# Side-chain changes in a minibinder for a Salinibaculum CBS domain protein

The target is a cyclic nucleotide-binding/CBS domain-containing protein from Salinibaculum, and the sequence used may represent just one domain.

Target sequence: MIPLAVECAMSSPVQTVTAECSAVEAAQRMRADGVGSLVVRDDTDAIAGLVTQSDIIEVLAAGADMATTTVADLMSSPVVTVGSDDRILAAAELMKNNSVRRLPVVDDGELVGIVTTTDLTHYLPRLRGTILRNRPELNPPVTQ

Starting minibinder, 71 residues: QRALHNFSQRVQVQRGDLLVLARVDARDRVLQMRGFRKGPGGLRPAKLTPAERADAEREARAEVRRRLAAQ

In silico complex, binder last:
Amino acid sequence: MIPLAVECAMSSPVQTVTAECSAVEAAQRMRADGVGSLVVRDDTDAIAGLVTQSDIIEVLAAGADMATTTVADLMSSPVVTVGSDDRILAAAELMKNNSVRRLPVVDDGELVGIVTTTDLTHYLPRLRGTILRNRPELNPPVTQ
Amino acid sequence: QRALHNFSQRVQVQRGDLLVLARVDARDRVLQMRGFRKGPGGLRPAKLTPAERADAEREARAEVRRRLAAQ
């Protein structure tokens, strides 16, 4: 087992929405499902975009008519994705290079999850433990 | 303490009845732009002309540069 793969850190199942969904409905979905983002699918079931709580809050605070604002108006597109077998470090590099905090995870053309900077942060203690077991000379002294 | 956790900043550009919401990163790249105009129930989504887009990009970058310089 290779503990460095994206599938080890990602969340599944991923919550999705259509581009025609209203901003209000998207917010309700995020609250009900306990997620901070939704992957947007088009009518061919392909990934069309990504919408976040921050996107909704920004347009609400600006005074947008939320009844007429749709996910299509809010979403980021195109979306950078990563494979489930890709290394976590490669995902982190993609996030940095594209200035995004979330990546949908695709396996053989299918959406299988989502990985975030927060997920990577939570994974780091497990990664550190794996490295130290395999390379004990790197084990630092305990800091107080 | 350079923003290891801040990949981009959200900015607003107001031009008459046009409001543009933008996201700009520390490398001066405009990652996202959304246009809005005044309507009956509030601001409503609006397409940006090429000139409006160029102006909004210029101002959004300038605003982020001012914020970074103030840190």
């Amino acid at each position: 087992m290779i503990p460095l793969a994206v599938e080890c850190a990602m969340s599944s199942p991923v919550q999705t929405v259509t581009a025609e969904c209203s901003a209000v409905e998207a917010a309700q979905r995020m609250r009900a499902d306990g997620v901070g983002s939704l992957v947007v699918r088009d009518d061919t079931d392909a990934i069309a975009g990504l919408v976040t709580q921050s996107d909704i809050i920004e347009v609400l605070a600006a005074g947008a008519d939320m009844a007429t604002t749709t996910v299509a108006d809010l979403m980021s597109s195109p979306v950078v994705t990563v494979g489930s077998d890709d290394r976590i470090l490669a995902a982190a590099e993609l996030m940095k290079n594209n200035s995004v905090r979330r990546l949908p995870v695709v396996d053989d053309g299918e959406l299988v999850g989502i990985v975030t900077t927060t997920d990577l942060t939570h994974y780091l203690p497990r990664l550190r433990g794996t490295i130290l077991r395999n390379r004990p000379e790197l084990n630092p002294p305990v800091t107080q | 303490q350079r923003a290891l956790h801040n990949f981009s900043q959200r900015v607003q550009v107001q031009r008459g009845d046009l409001l543009v919401l933008a996201r700009v990163d520390a490398r001066d790249r405009v990652l996202q732009m959304r246009g809005f105009r005044k309507g009956p129930g509030g601001l409503r989504p609006a397409k940006l002309t090429p000139a409006e887009r160029a102006d909004a990009e210029r101002e959004a970058r300038a605003e982020v540069r001012r914020r970074l310089a103030a840190q």

The target's site includes a helix bearing acidic Asp55 and Glu58 beside nonpolar Val59 and Ala62, the loop from Gly63 to Asp65, and patches around Leu74 and Ser99. The binder covers it with four strands and several loops.

All structures and effects here are computed, not measured, with each mutant's predicted interface compared against that of the current lead.

## Asp25 to Lys

The binder's loop residue Asp25 rests against the target's Ser99 and hydrogen-bonds to it. Lysine here is predicted to destabilize the complex severely, leaving no reliable pose. Its longer, positive side chain probably cannot replace the carboxylate as a hydrogen-bond acceptor.

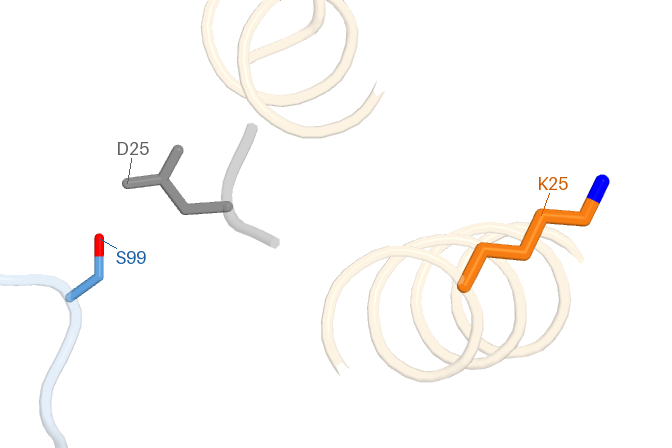
Asp25 to Lys near Ser99, overlaid on the earlier pose, with the old side chain gray, the new one orange and target residues blue. Only one of the repeated predictions is pictured each time, with dashes for its possible hydrogen bonds; the text follows the consensus of the predictions, so the two can differ.

## Leu43 to Tyr

In the binder's fourth strand, Leu43 forms backbone hydrogen bonds with the target's Gly63 and Asp65 and lies against Gly63. With tyrosine, predicted affinity rises, making this the current lead. The same contacts persist while a few elsewhere disappear, so the reason is unclear, though a flat ring may suit the exposed glycine backbone.

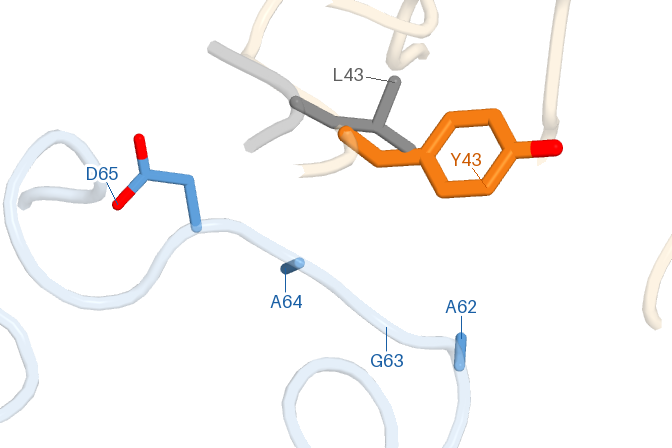
Leu43 to Tyr beside target residues Ala62 to Asp65.

## Arg34 to Glu and Arg44 to Glu

Binder Arg34, in the third strand, salt-bridges to the target's Asp55 and Glu58, touches Asp73 and Leu74, and hydrogen-bonds to the Leu74 backbone. Binder Arg44, in the fourth, pairs with target Asp65. Reversing both charges brings a large predicted loss and no dependable pose. Repulsion from the acidic surface is likely, but this mutant cannot apportion the blame.

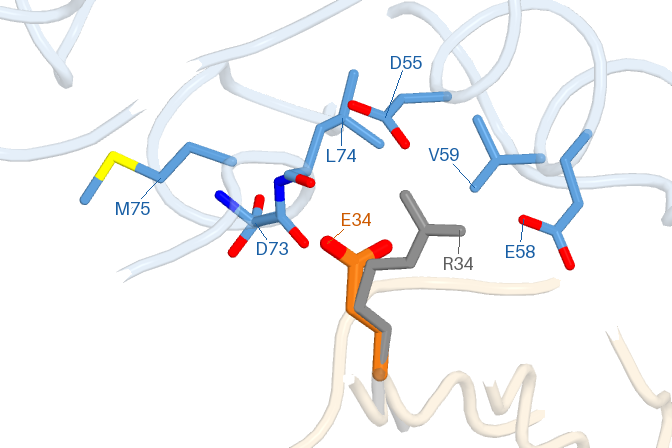
Arg34 to Glu, overlaid on the earlier pose, near Asp55, Glu58 and Leu74.

## Tyr43 to Lys

The binder's Tyr43 holds the target's Gly63 and Asp65 through its backbone and covers Gly63. Lysine is expected to hurt badly, and the binder finds no convincing placement. Lysine could make the same backbone bonds, so the side chain seems to matter, perhaps as a nonpolar cover.

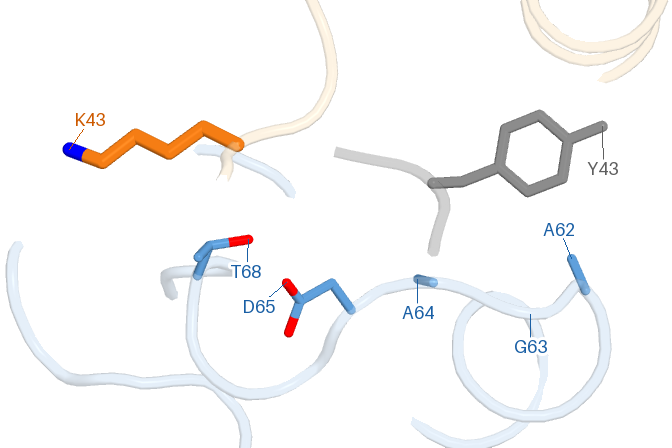
Tyr43 to Lys, overlaid on the earlier pose, beside Gly63 and Asp65.

## Leu4 to Asp

Leu4, in the binder's N-terminal loop, has no persistent target contact. The change is predicted to be neutral. Aspartate makes no lasting contact either, which probably explains the tolerance, although binder Arg29 regains a hydrogen bond to target Ser99.

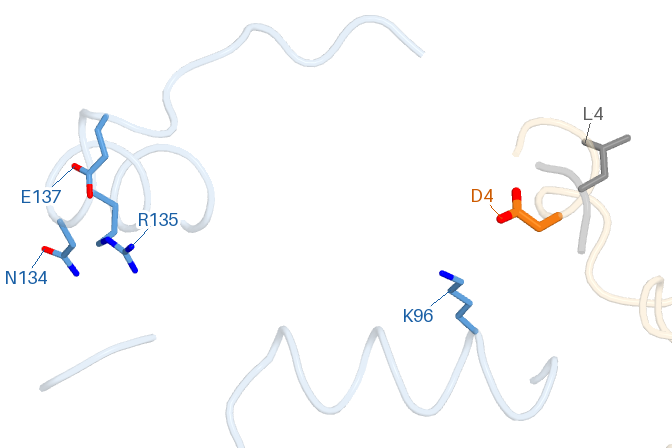
Leu4 to Asp, with target Lys96, Asn134, Arg135 and Glu137.

## Ala3 to Ser

The neighboring binder residue, Ala3, also stays clear of the target. Predicted affinity is essentially unchanged with serine. The Arg29 bond appears again, but the added hydroxyl finds no partner, and the current lead keeps its alanine.

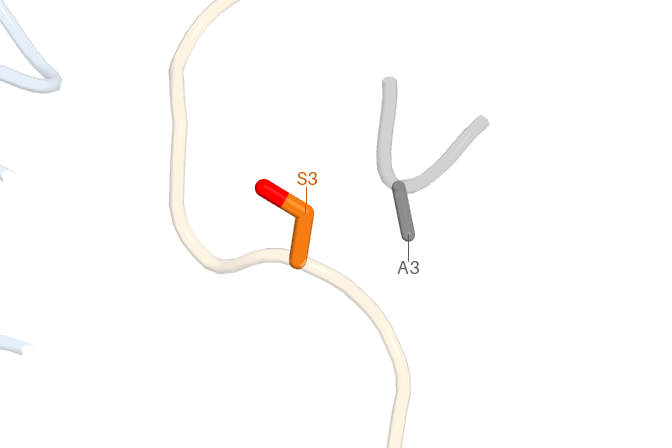
Ala3 to Ser, with the old binder overlaid on the new pose and no target residue close enough to draw.

## Arg44 to Glu

Binder Arg44, which salt-bridges to target Asp65, now changes alone. The result is a predicted loss. Glutamate puts like charges together, probably replacing attraction with repulsion. The double reversal fared worse, suggesting that Glu34 added its own penalty.

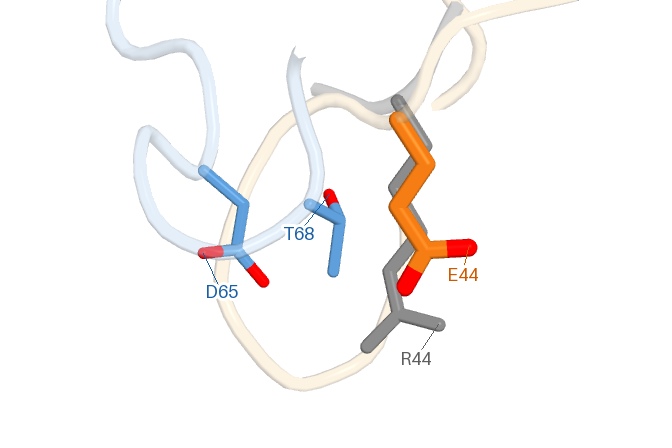
Arg44 to Glu near target Asp65 and Thr68.

## Arg34 to Trp

Binder Arg34 pairs with the target's Asp55 and Glu58 and reaches Asp73 and Leu74. Tryptophan is predicted to stabilize the complex and is carried forward. It lies against Asp55, Glu58, Val59 and Leu74 and keeps the hydrogen bond to the Leu74 backbone. Binder Arg10 meanwhile trades its Glu58 salt bridge for a hydrogen bond to target Ser54. Burying a broad ring on this partly nonpolar patch apparently outweighs the lost charge pairs.

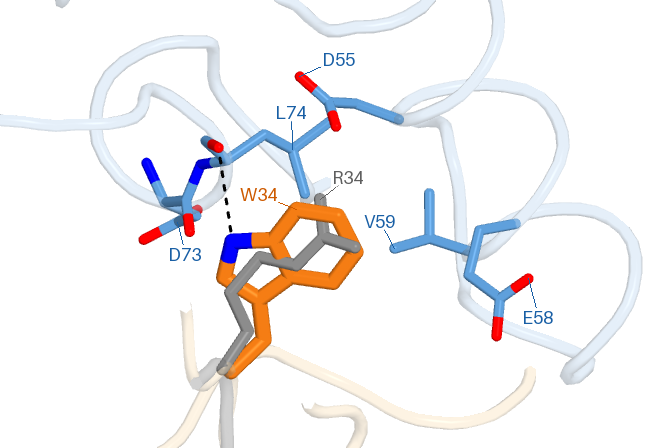
Arg34 to Trp among target Asp55, Glu58, Val59 and Leu74.

## Gly42 to Asp

Gly42, in a binder loop, only grazes the target's Gly63 and Asp65. Predicted affinity falls sharply with aspartate. The new side chain presses on Asp65, so repulsion is plausible, and the loop may also need glycine's backbone freedom.

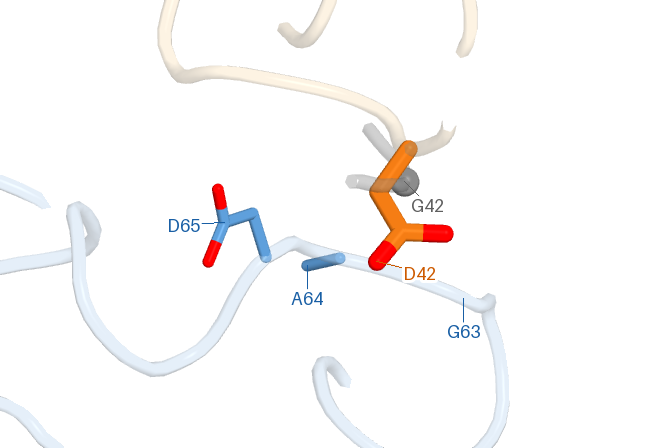
Gly42 to Asp beside target Gly63, Ala64 and Asp65.

## Arg10 to Tyr and Asp25 to Thr

Arg10, in the binder's first strand, hydrogen-bonds to target Ser54, salt-bridges to Asp55 and contacts Glu58, while binder Asp25 bonds to Ser99. Together, the changes are predicted to be strongly deleterious. Tyr10 still touches Ser54 and Glu58 but offers Asp55 only a hydrogen bond, and Thr25 hardly reaches Ser99. Binder Phe7 also slips off Ser99 and Val100. Either change could be responsible.

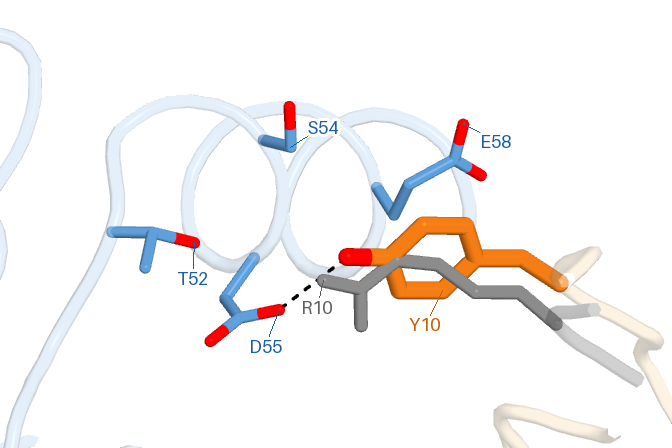
Arg10 to Tyr near target Ser54, Asp55 and Glu58.

## Arg10 to Leu and Arg44 to Ala

These binder arginines form salt bridges to the target's Asp55 and Asp65, respectively. Replacing both causes a steep predicted loss, with no credible pose. Nonpolar side chains cannot pair with those acids, a likely cause, though neither change is isolated.

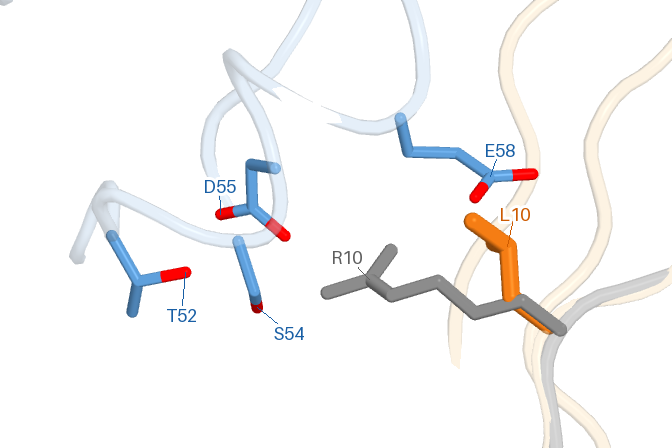
Arg10 to Leu, overlaid on the earlier pose, near Ser54, Asp55 and Glu58.

## Gln12 to Leu and Gly42 to Tyr

The binder's first-strand Gln12 brushes target Ala62, and Gly42 skims Gly63 and Asp65. This pair is expected to hurt greatly, and no trustworthy pose emerges. A ring may crowd the glycine's loop, but Leu12 could contribute too.

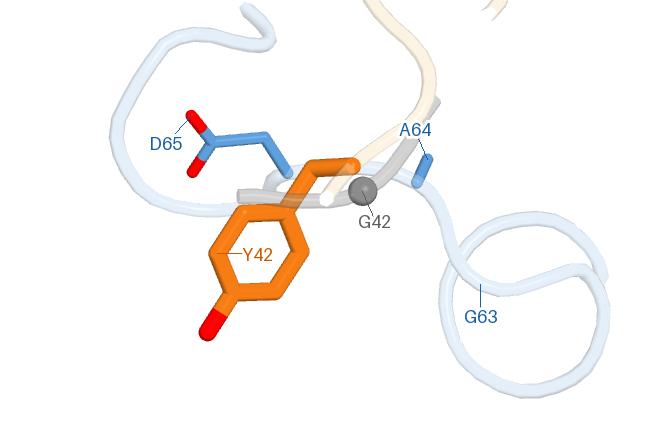
Gly42 to Tyr near target Gly63, Ala64 and Asp65.

## Leu31 to Glu

Leu31, in the binder's third strand, lightly touches the target's Asn98 and Ser99. Glutamate is predicted to be deleterious. It makes little contact itself, but binder Phe7 leaves Ser99 and Val100, and binder Arg23 takes over the Asp55 salt bridge from Arg10. The charge may unsettle neighboring side chains.

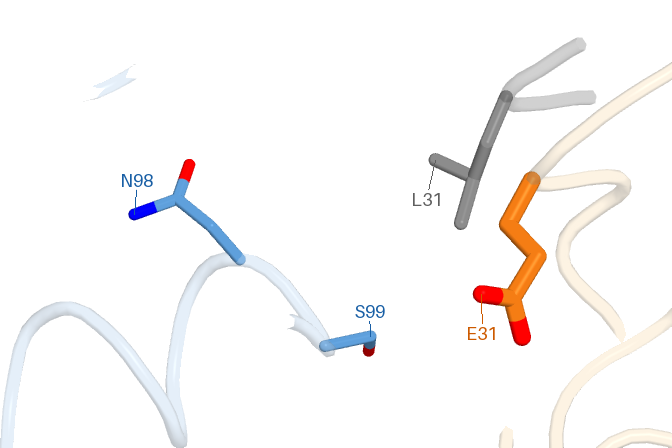
Leu31 to Glu beside target Asn98 and Ser99.

## His5 to Phe and Leu19 to Met

The binder's loop residue His5 has no stable target contact, and Leu19, in the second strand, just reaches target Ala62. The pair gives a predicted gain and becomes the current lead. Phe5 settles on the target's Thr117 and Thr121, with a backbone hydrogen bond to Arg101, while Met19 rests on Ala62. Both add nonpolar contact, and either or both may account for the gain.

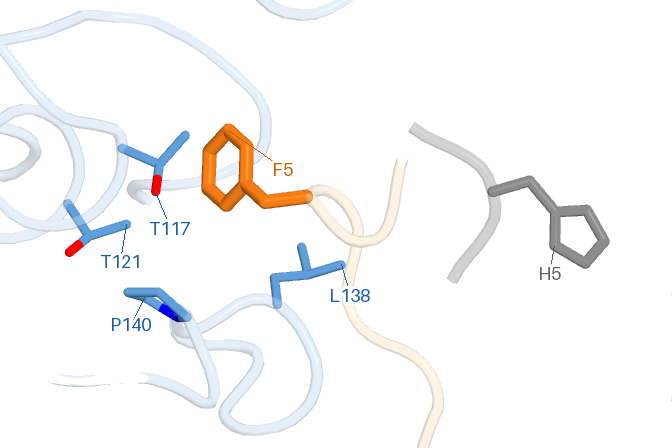
His5 to Phe near target Thr117 and Thr121, with the old binder overlaid on the new pose.

## Tyr43 to Arg

Binder Tyr43 lies over target Gly63, its backbone bonded to Gly63 and Asp65. Arginine is predicted to destabilize the complex. The backbone bonds survive and a hydrogen bond to the target's Ala62 backbone appears, but the packing against Gly63 goes. As with lysine, a flexible, charged chain seems a poor cover here.

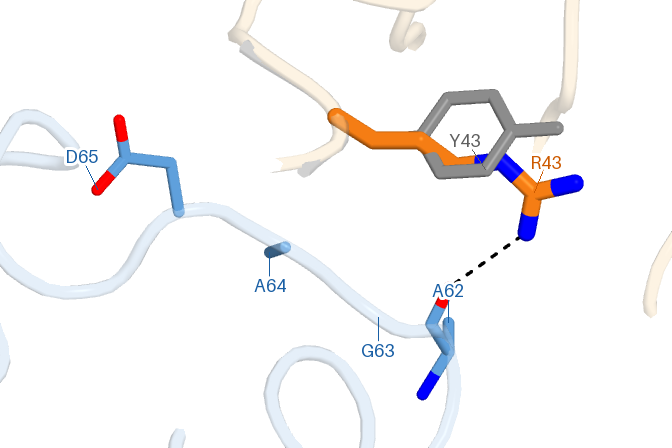
Tyr43 to Arg beside target residues Ala62 to Asp65.

## Gly42 to Ile

Binder Gly42 has only glancing contact with the target's Gly63 and Asp65. With isoleucine, predicted affinity falls. The side chain leans on Asp65 without adding charge, suggesting that bulk or reduced flexibility is itself costly, and that aspartate's charge compounded the problem.

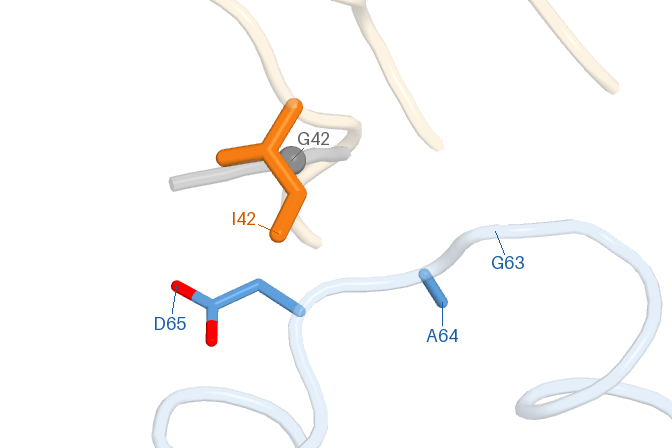
Gly42 to Ile near target Gly63, Ala64 and Asp65.

## Gln12 to Trp

Binder Gln12 sits at the fringe of target Ala62. Tryptophan produces a large predicted loss. It contacts Ala62 and hydrogen-bonds to Glu58, but binder Arg10, Met19 and Leu21 lose contacts with Ser54, Ala62 and Val59, respectively. The rigid ring appears to displace its neighbors.

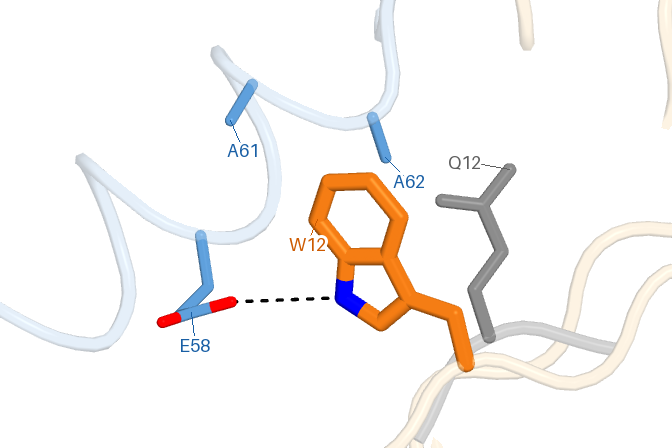
Gln12 to Trp near target Glu58, Ala61 and Ala62.

## Gln12 to Arg

The same binder glutamine, in slight contact with target Ala62, becomes arginine. This is predicted to be neutral, so the current lead stands. A new hydrogen bond to the Ala62 backbone may be offset by lost packing at binder Phe5 and Asp25. A flexible polar chain seems easier to accommodate than tryptophan.

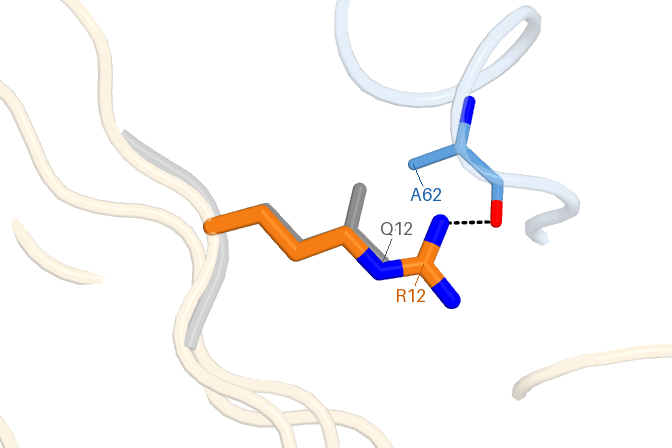
Gln12 to Arg beside target Ala62.

## What this target wants from a binder

The best design overall combines Leu43 to Tyr, Arg34 to Trp, His5 to Phe and Leu19 to Met. Its interface is confidently modelled, and its predicted affinity is far above that of the start.

Final sequence: QRALFNFSQRVQVQRGDLMVLARVDARDRVLQMWGFRKGPGGYRPAKLTPAERADAEREARAEVRRRLAAQ

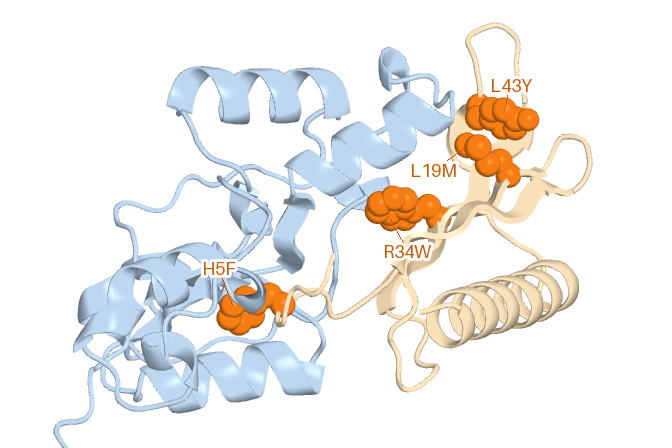
The final complex, with the target pale blue, the binder pale orange and side chains that differ from the start as orange spheres.

The predictions favor aromatic side chains at binder position 34, over the target's Val59 and Leu74, and at position 43, whose backbone pairs with Gly63 and Asp65. Phe5 and Met19 are favored as a pair, covering the target's two threonines and Ala62. Binder Phe7, Leu21 and Phe36 supply further nonpolar contact, though they are untested.

Among the binder's polar residues, the predictions support Arg44 opposite target Asp65 and Asp25 at Ser99. Arg10 opposite Asp55 also looks useful, though it changes only in pairs. Binder positions 3 and 4 tolerate the changes tried.

The predictions disfavor acids at binder positions 31, 42, 44 and probably 34, positive charge at 25 or 43, tryptophan at 12, and every tested replacement for Gly42.